User: The target is a cupin type-2 domain-containing protein from Paenibacillaceae: MEKRSLDEIREFAEDRFRKSVLFEGDGFASFVLHFMPGQALPAHRHPGAELEALVWEGSGVFTVDGKETEAFAGDAVRCGGEELFSFRNTGDGPCRLYVVLVKRSAPNGDHPG

The starting binder is an antibody Fv: VH: QVQLQESGPGLVKPSETLSLTCTVSGSSLSLLGVHWVRQPPGKGLEGLGVIYGSDYTAYNSALMSRVTISKDNSKSQVSLKMSSLTAADTAVYYCAREEFIGPLLVWGQGTTVTVSS VL: DIQMTQSPSSLSASLGDRVTISCSASQGIYDNLNWYQQKPDGTVKLLIYYADFLESGVPSRFSGSGSGTDYTLTISSLQPEDIATYYCQQSFDNPVTFGGGTKLEIK

Folding the sequences together gives this model.
Amino acid sequence: MEKRSLDEIREFAEDRFRKSVLFEGDGFASFVLHFMPGQALPAHRHPGAELEALVWEGSGVFTVDGKETEAFAGDAVRCGGEELFSFRNTGDGPCRLYVVLVKRSAPNGDHPG
Amino acid sequence: QVQLQESGPGLVKPSETLSLTCTVSGSSLSLLGVHWVRQPPGKGLEGLGVIYGSDYTAYNSALMSRVTISKDNSKSQVSLKMSSLTAADTAVYYCAREEFIGPLLVWGQGTTVTVSS
Amino acid sequence: DIQMTQSPSSLSASLGDRVTISCSASQGIYDNLNWYQQKPDGTVKLLIYYADFLESGVPSRFSGSGSGTDYTLTISSLQPEDIATYYCQQSFDNPVTFGGGTKLEIK
Repeated sequence: MEKRSLDEIREFAEDRFRKSVLFEGDGFASFVLHFMPGQALPAHRHPGAELEALVWEGSGVFTVDGKETEAFAGDAVRCGGEELFSFRNTGDGPCRLYVVLVKRSAPNGDHPG
Repeated sequence: QVQLQESGPGLVKPSETLSLTCTVSGSSLSLLGVHWVRQPPGKGLEGLGVIYGSDYTAYNSALMSRVTISKDNSKSQVSLKMSSLTAADTAVYYCAREEFIGPLLVWGQGTTVTVSS
Repeated sequence: DIQMTQSPSSLSASLGDRVTISCSASQGIYDNLNWYQQKPDGTVKLLIYYADFLESGVPSRFSGSGSGTDYTLTISSLQPEDIATYYCQQSFDNPVTFGGGTKLEIK
């Protein structure tokens, strides 16, 4: 068993969002993303994985395949690995996301023609 | 601190299969992608393909019939195999691990492969 | 695969000059554009990611800009240690692809 407190990994920067790795293992990874107001996680995908994110502190806007959803502390979102995922801190204070990536059951690993 | 190291033969013959290994140290393999990138002498960087911890792979379309990327989690290794070698496959071969939003942040030192009779 | 077109292929400039390098993608890449520096010894280092984010430890004379398909790397005041080849690279879609490179020399 491993335990870590979010207060131990609180990291913000003035110039960009910060990522702190919480746990990594076979088939999963978890981390905390830190956003000062206006900072954003760029749009990207996680092939072969699913993403689940919880707004732990603050608020912001998730964008998934162009669809925006406002989220507040306590809200969680789930995103498939083929979806284009991003987040922006649209609030006035700091925002933290707790994020987990989980391996999906065997998608087609070969590049489809 | 994550580090990548390529290993494999430096000299191989035409028509044979190249086998290279990328060893990841400082952590286990992750869900983030490990890419193979090569550079022929005097030329630019060319991405060969990627494998993710999910076993998802994608390959350079010009090379995909000859390239296979695989992993061994117990050894923290990613392998590149490339069949039907020619002199045009002479290059420095790098492995690189992407960061959360896709840049290739951690690069190996590269290993030189010469394809010659 | 997304084609990346980089220009110029080589560039000669004086110390202190402002240098710009252009990169164009065959489709929109939503700012998933990265810049790398390759030193003469072959070492590759990330400079800029997501079009305009400066990687930790990279001198502030480096900057990136652009959107959509067109991106630019700028060195505001060229220094001797900036002798290198520079590559743009898209990370929007797999496989990742690189521009042809820009070899930078100092006059």

Where do they meet?

Model: VH lies against a hydrophobic patch including Phe28, Phe31 and Leu101, with Lys19 and Lys103 nearby, and touches the loop at Pro47. VL meets Arg16, Phe17, Pro42, Ala43 and Leu84. Numbering is sequential along each chain; binder residues are marked VH or VL, and the rest are the target's. All structures and binding outcomes here are computed predictions, not measurements.

User: The first step swaps VH Ile101, against Phe17 and Leu41, and VL Phe92, against Leu84, both to Pro. Does that improve affinity?

Model: No, predicted affinity is about equal. VH Pro101 touches His44, the VL Pro92 backbone hydrogen-bonds to Arg45, and salt bridges form with Arg16 and Arg45. These gains may just offset the lost hydrophobic packing. The starting Fv remains the working design.

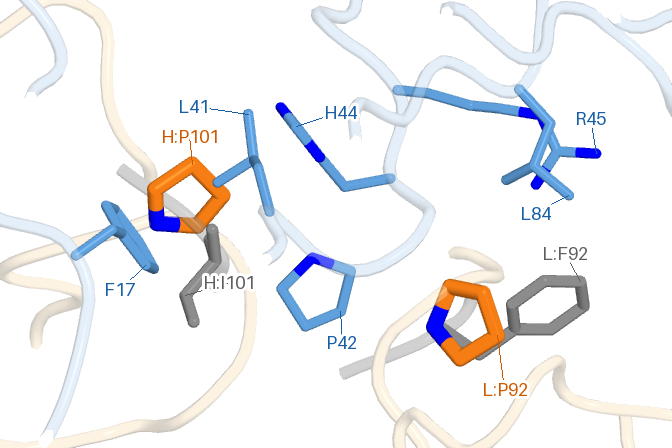
VH Ile101 to Pro and VL Phe92 to Pro near Phe17, Leu41, His44 and Arg45, with old side chains gray, new ones orange and target residues blue. The close-ups each come from a single predicted structure, whose polar contacts are dashed; only those that persist from model to model count as bonds in the text.

User: VL Tyr50 rests on Pro42, and VL Phe92 on Leu84. Weaker or stronger with VL Tyr50 to Phe and VL Phe92 to Tyr?

Model: Stronger, by prediction, so both enter the working design. Each ring keeps its partner, and VL Tyr92 adds a backbone hydrogen bond to Arg45. Unlike proline, tyrosine makes that bond while still covering Leu84, which may help, though either swap could be responsible.

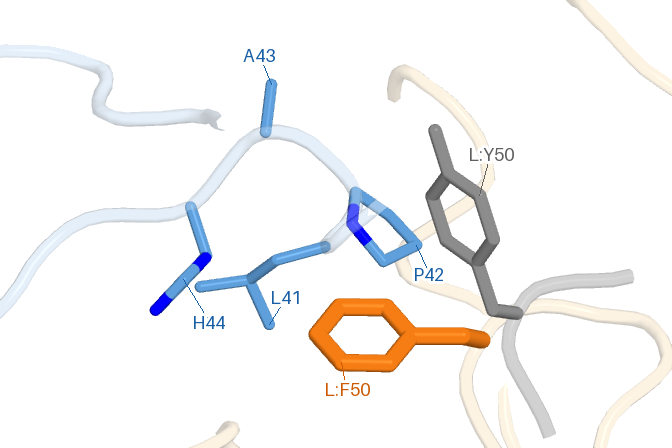
VL Tyr50 to Phe beside Leu41, Pro42 and His44.

User: VH Ala58 has no steady contact, and VL Tyr30 only grazes Ala43. What comes of VH Ala58 to Lys with VL Tyr30 to Leu?

Model: A predicted improvement, and both are carried forward. VH Lys58 forms a salt bridge with Asp110, which also gains hydrogen bonds from VH Thr57 and VH Tyr59. VL Leu30 settles against Leu84. Two nearly idle positions find chemically matched partners, and either could explain the gain.

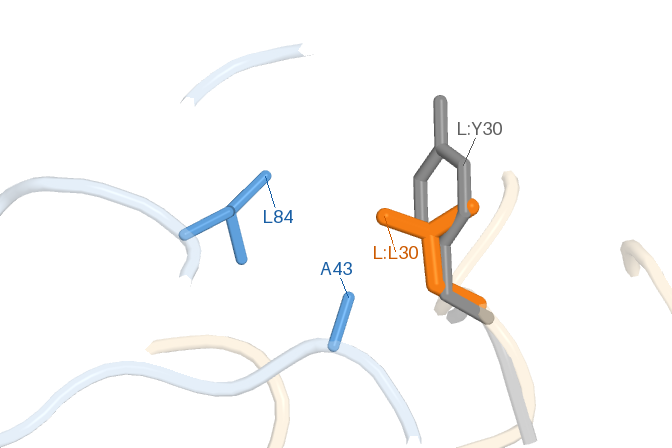
VL Tyr30 to Leu near Ala43 and Leu84.

User: VH Tyr52 lies on Pro47, while VH Tyr59 touches Pro112 and bonds to Asp110 through its backbone. Could VH Tyr52 to Met with VH Tyr59 to Ala cost some grip?

Model: Yes, the predicted grip loosens sharply, and no reliable pose emerges. Aromatic rings stack well on proline, and this removes two such pairings at once, a plausible cause. The working design stands.

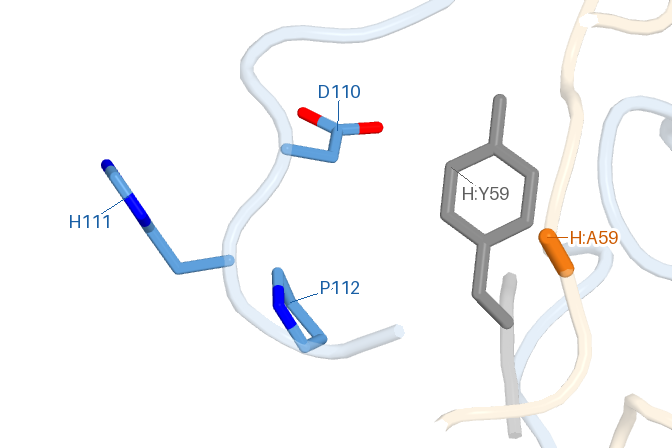
VH Tyr59 to Ala near Asp110, His111 and Pro112.

User: VH Phe100 contacts Glu24, Ala29, Phe31 and Leu101; VL Phe53 covers Arg16, Phe17 and Pro42. Does VH Phe100 to Tyr with VL Phe53 to Leu hold on more tightly?

Model: Seemingly not; the modelled grip loosens, so neither stays. VH Tyr100 hydrogen-bonds to Glu24 but leaves Leu101, and VL Leu53 keeps only Phe17. One polar bond probably cannot repay the lost packing.

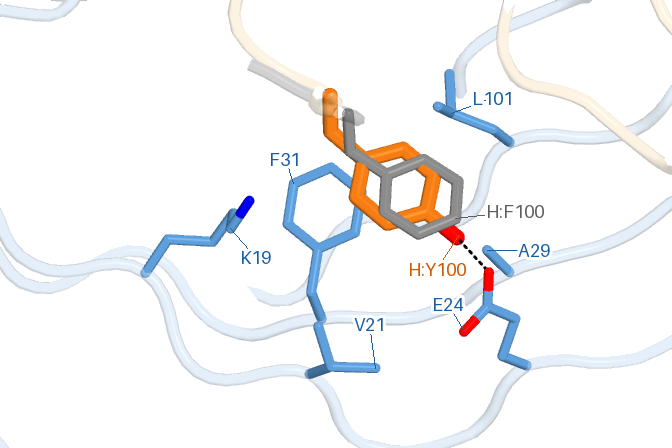
VH Phe100 to Tyr among Glu24, Ala29, Phe31 and Leu101.

User: VH Leu31 nestles among Phe28, Ala29, Leu101 and Lys103. Is VH Leu31 to Val, with VH Tyr52 to Arg at the Pro47 contact, an upgrade?

Model: No, it's a large predicted downgrade, without a trustworthy pose, and is dropped. Valine may be too short for that patch, and arginine puts a flexible, charged chain where a ring met proline.

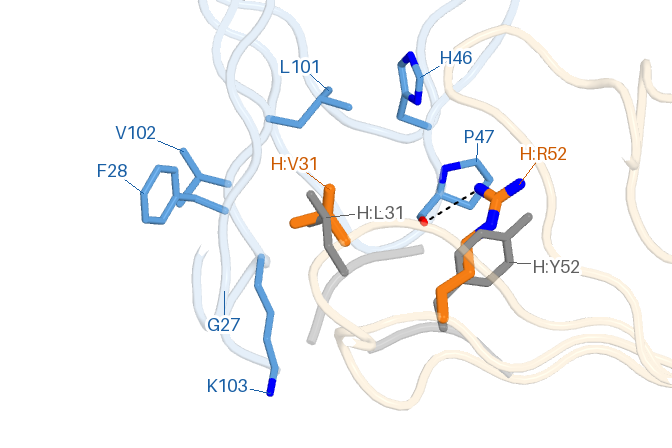
VH Leu31 to Val and VH Tyr52 to Arg near Phe28, Pro47, Leu101 and Lys103.

User: VH Ser30 hydrogen-bonds to the backbone of Gly25 and Gly27, and VL Asn32 to that of Ala43. Do VH Ser30 to Val and VL Asn32 to Leu give better affinity?

Model: No, predicted affinity is far poorer and the placement is uncertain, so both are discarded. Neither new side chain can hydrogen-bond, which likely leaves exposed target backbone without partners.

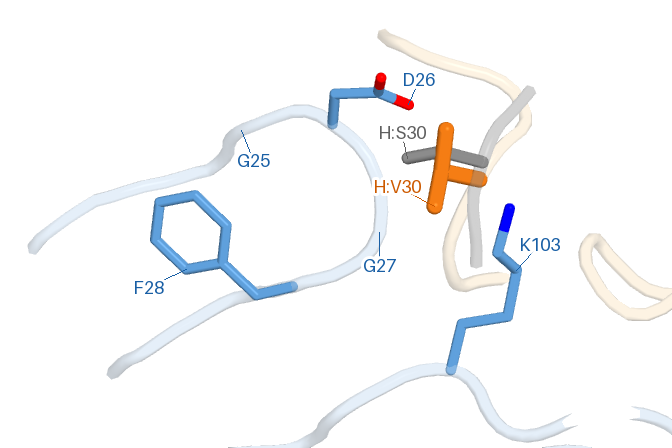
VH Ser30 to Val, overlaid on the working design's pose near Gly25, Asp26 and Gly27.

User: VL Phe50 now touches Leu41, Pro42 and His44, and VL Tyr92 meets Arg45 and Leu84. Weaker or stronger with VL Phe50 to Val and VL Tyr92 to His?

Model: Neither, in the prediction, so the working design stays. VL Val50 keeps only Pro42 and VL His92 only Leu84. Meanwhile VH Phe100 picks up Lys19, Leu33 and Leu41, which may compensate.

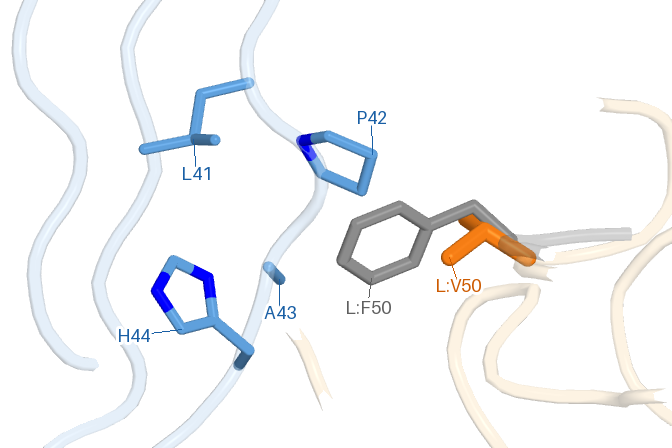
VL Phe50 to Val beside Leu41, Pro42 and His44.

User: VH Ile101 sits against Phe17, Phe31, Leu33 and Leu41. What is the outcome of VH Ile101 to Leu, with VH Leu31 to Pro in the Phe28 patch?

Model: A reduction in predicted binding, and the pair is set aside. VH Leu101 gains His44 but loses Phe31 and Leu33. VH Pro31 trades Ala29 for Gly27, and nearby hydrogen bonds rearrange. Both residues remain nonpolar, so shape seems to matter too.

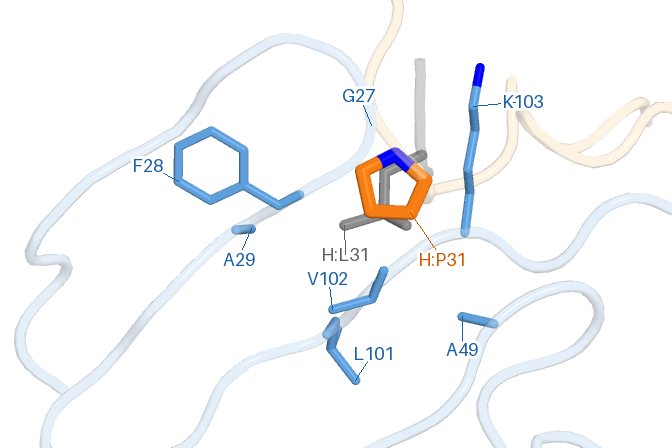
VH Leu31 to Pro near Gly27, Phe28, Leu101 and Lys103.

User: VH Ser54 touches Gly48. Could VH Ser54 to Thr, with VH Leu31 to Ser beside Phe28 and Leu101, cost some grip?

Model: Yes, the computed grip is much looser, with no dependable pose, so neither is kept. Serine is probably too small and polar for the hydrophobic patch, and threonine's extra methyl might crowd Gly48.

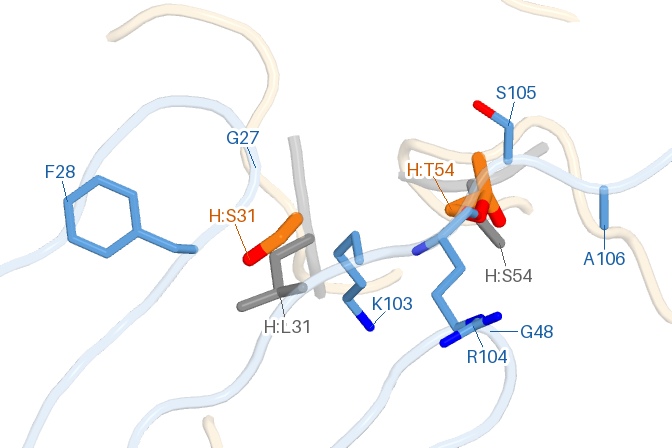
VH Leu31 to Ser and VH Ser54 to Thr near Phe28, Gly48 and Lys103.

User: VH Gly53 just brushes Lys103, and VH Tyr59 contacts Asp110 and Pro112. Does VH Gly53 to Trp with VH Tyr59 to His bind more tightly?

Model: Seemingly not; the predicted grip loosens greatly, and both are dropped. VH Trp53 leans on Lys103, but VH His59 only skims Pro112. The VH Lys58 salt bridge and the VH Ser54 contact with Gly48 disappear. Tryptophan may displace the loop, or histidine may anchor it poorly.

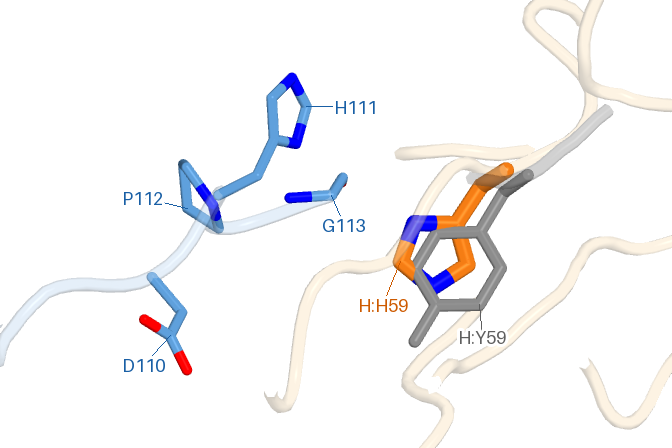
VH Tyr59 to His near Asp110 and Pro112.

User: Is VH Ser54 to Trp, at Gly48, an upgrade when paired with VL Phe50 to Leu, at Leu41, Pro42 and His44?

Model: No, it's a steep predicted downgrade with no convincing pose, so the working design holds. An earlier variant tolerates valine at VL 50, which makes bulk beside Gly48 the likelier cause, though that is unproven.

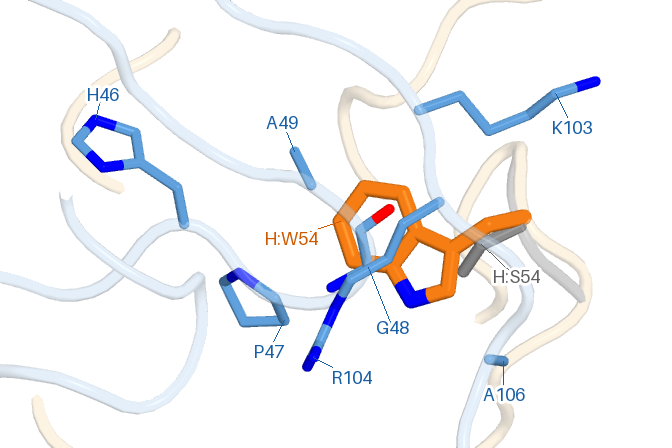
VH Ser54 to Trp, overlaid on the working design's pose near Pro47, Gly48 and Lys103.

User: VH Lys58 pairs with Asp110, and VH Phe100 spans Glu24, Ala29, Phe31 and Leu101. Does VH Lys58 to Glu with VH Phe100 to Tyr improve affinity?

Model: No, predicted affinity is poorer, and neither is retained. VH Glu58 loses contact, as expected of one acid facing another, and the VH Thr57 bonds to Asp110 go too. VH Tyr100 again bonds to Glu24, now losing both Phe31 and Leu101. Either change could be the cause.

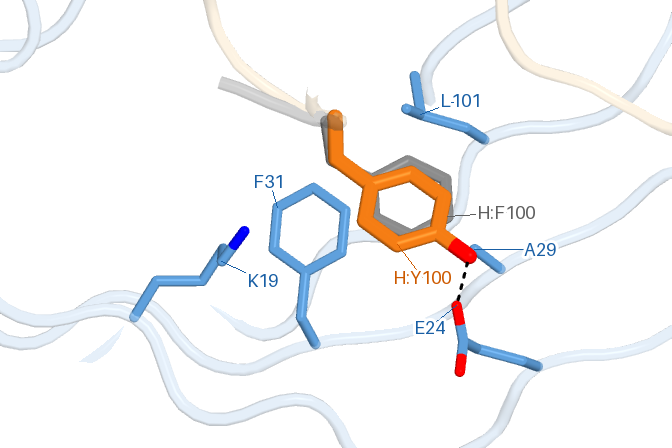
VH Phe100 to Tyr near Glu24, Ala29, Phe31 and Leu101.

User: VH Tyr56 touches Pro47 and Gly109. Weaker or stronger with VH Tyr56 to Phe, plus VH Leu31 to Asn against Phe28 and Leu101?

Model: Much weaker, by prediction, with no settled pose, so both are left out. Phenylalanine preserves the ring, whereas asparagine puts an amide on a hydrophobic surface. That points toward VH 31, though the lost hydroxyl may count too.

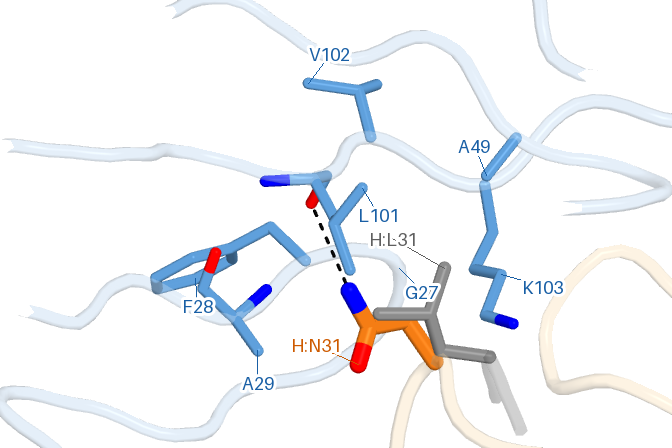
VH Leu31 to Asn near Phe28, Ala29, Leu101 and Lys103.

User: VH Glu99 hardly reaches Lys19 in the working design, and VH Gly102 has no steady contact. What comes of VH Glu99 to Asp with VH Gly102 to Pro?

Model: A predicted improvement, and both are kept. VH Asp99 forms a salt bridge with Lys19, the VH Ile101 backbone bonds to that lysine too, and VH Pro103 meets His44, although VH Ile101 leaves Phe17. VH Pro102 makes no steady contact but may stiffen CDR-H3 in a suitable shape. Their contributions cannot be separated.

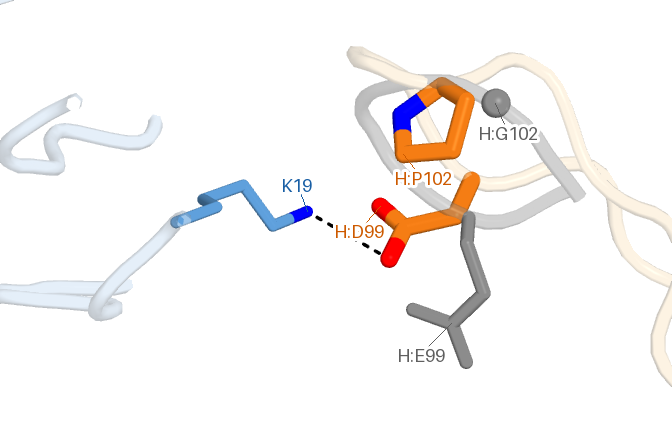
VH Glu99 to Asp and VH Gly102 to Pro near Lys19.

User: Which design comes out best?

Model: This one, with a confidently modelled interface and far better predicted binding than the start: VH: QVQLQESGPGLVKPSETLSLTCTVSGSSLSLLGVHWVRQPPGKGLEGLGVIYGSDYTKYNSALMSRVTISKDNSKSQVSLKMSSLTAADTAVYYCAREDFIPPLLVWGQGTTVTVSS VL: DIQMTQSPSSLSASLGDRVTISCSASQGILDNLNWYQQKPDGTVKLLIYFADFLESGVPSRFSGSGSGTDYTLTISSLQPEDIATYYCQQSYDNPVTFGGGTKLEIK

It carries VH Lys58, Asp99 and Pro102, and VL Leu30, Phe50 and Tyr92.

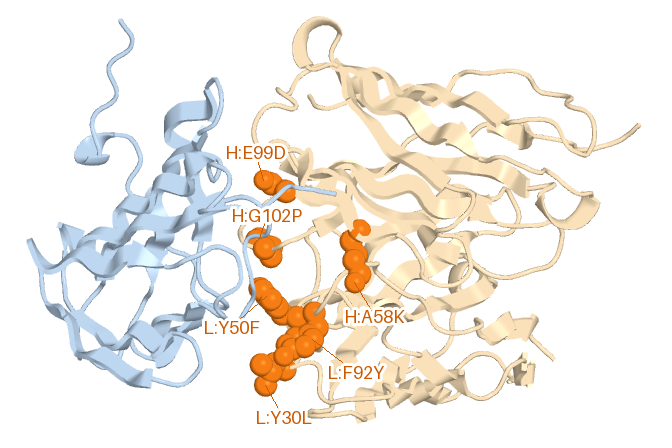
The whole final complex, with the target pale blue, the binder pale orange and side chains that differ from the start as orange spheres.

User: What does this target want from a binder?

Model: Every step pairs two swaps, so single-position preferences are inferences. The predictions favor a hydrophobic center: leucine at VH 31 against Phe28 and Leu101, phenylalanine at VH 100, and isoleucine at VH 101 against Phe31, Leu33 and Leu41. They favor rings at VH 52 and VH 56 on Pro47 and at VL 53 on Arg16 and Phe17, with VL Leu30 and VL Tyr92 covering Leu84. VL 50 appears more forgiving.

Around that center, they favor hydrogen-bonding side chains at VH 30 and VL 32, and aspartate at VH 99 facing Lys19, with proline at VH 102. Lysine at VH 58 and tyrosine at VH 59 seem useful near Asp110, though less certainly, since those contacts do not feature in the final model.

They argue against shorter or polar residues at VH 31, losing the ring at VH 52, added bulk at VH 53 or VH 54, an acid at VH 58, and trading hydrophobic packing at VH 100 for a hydrogen bond.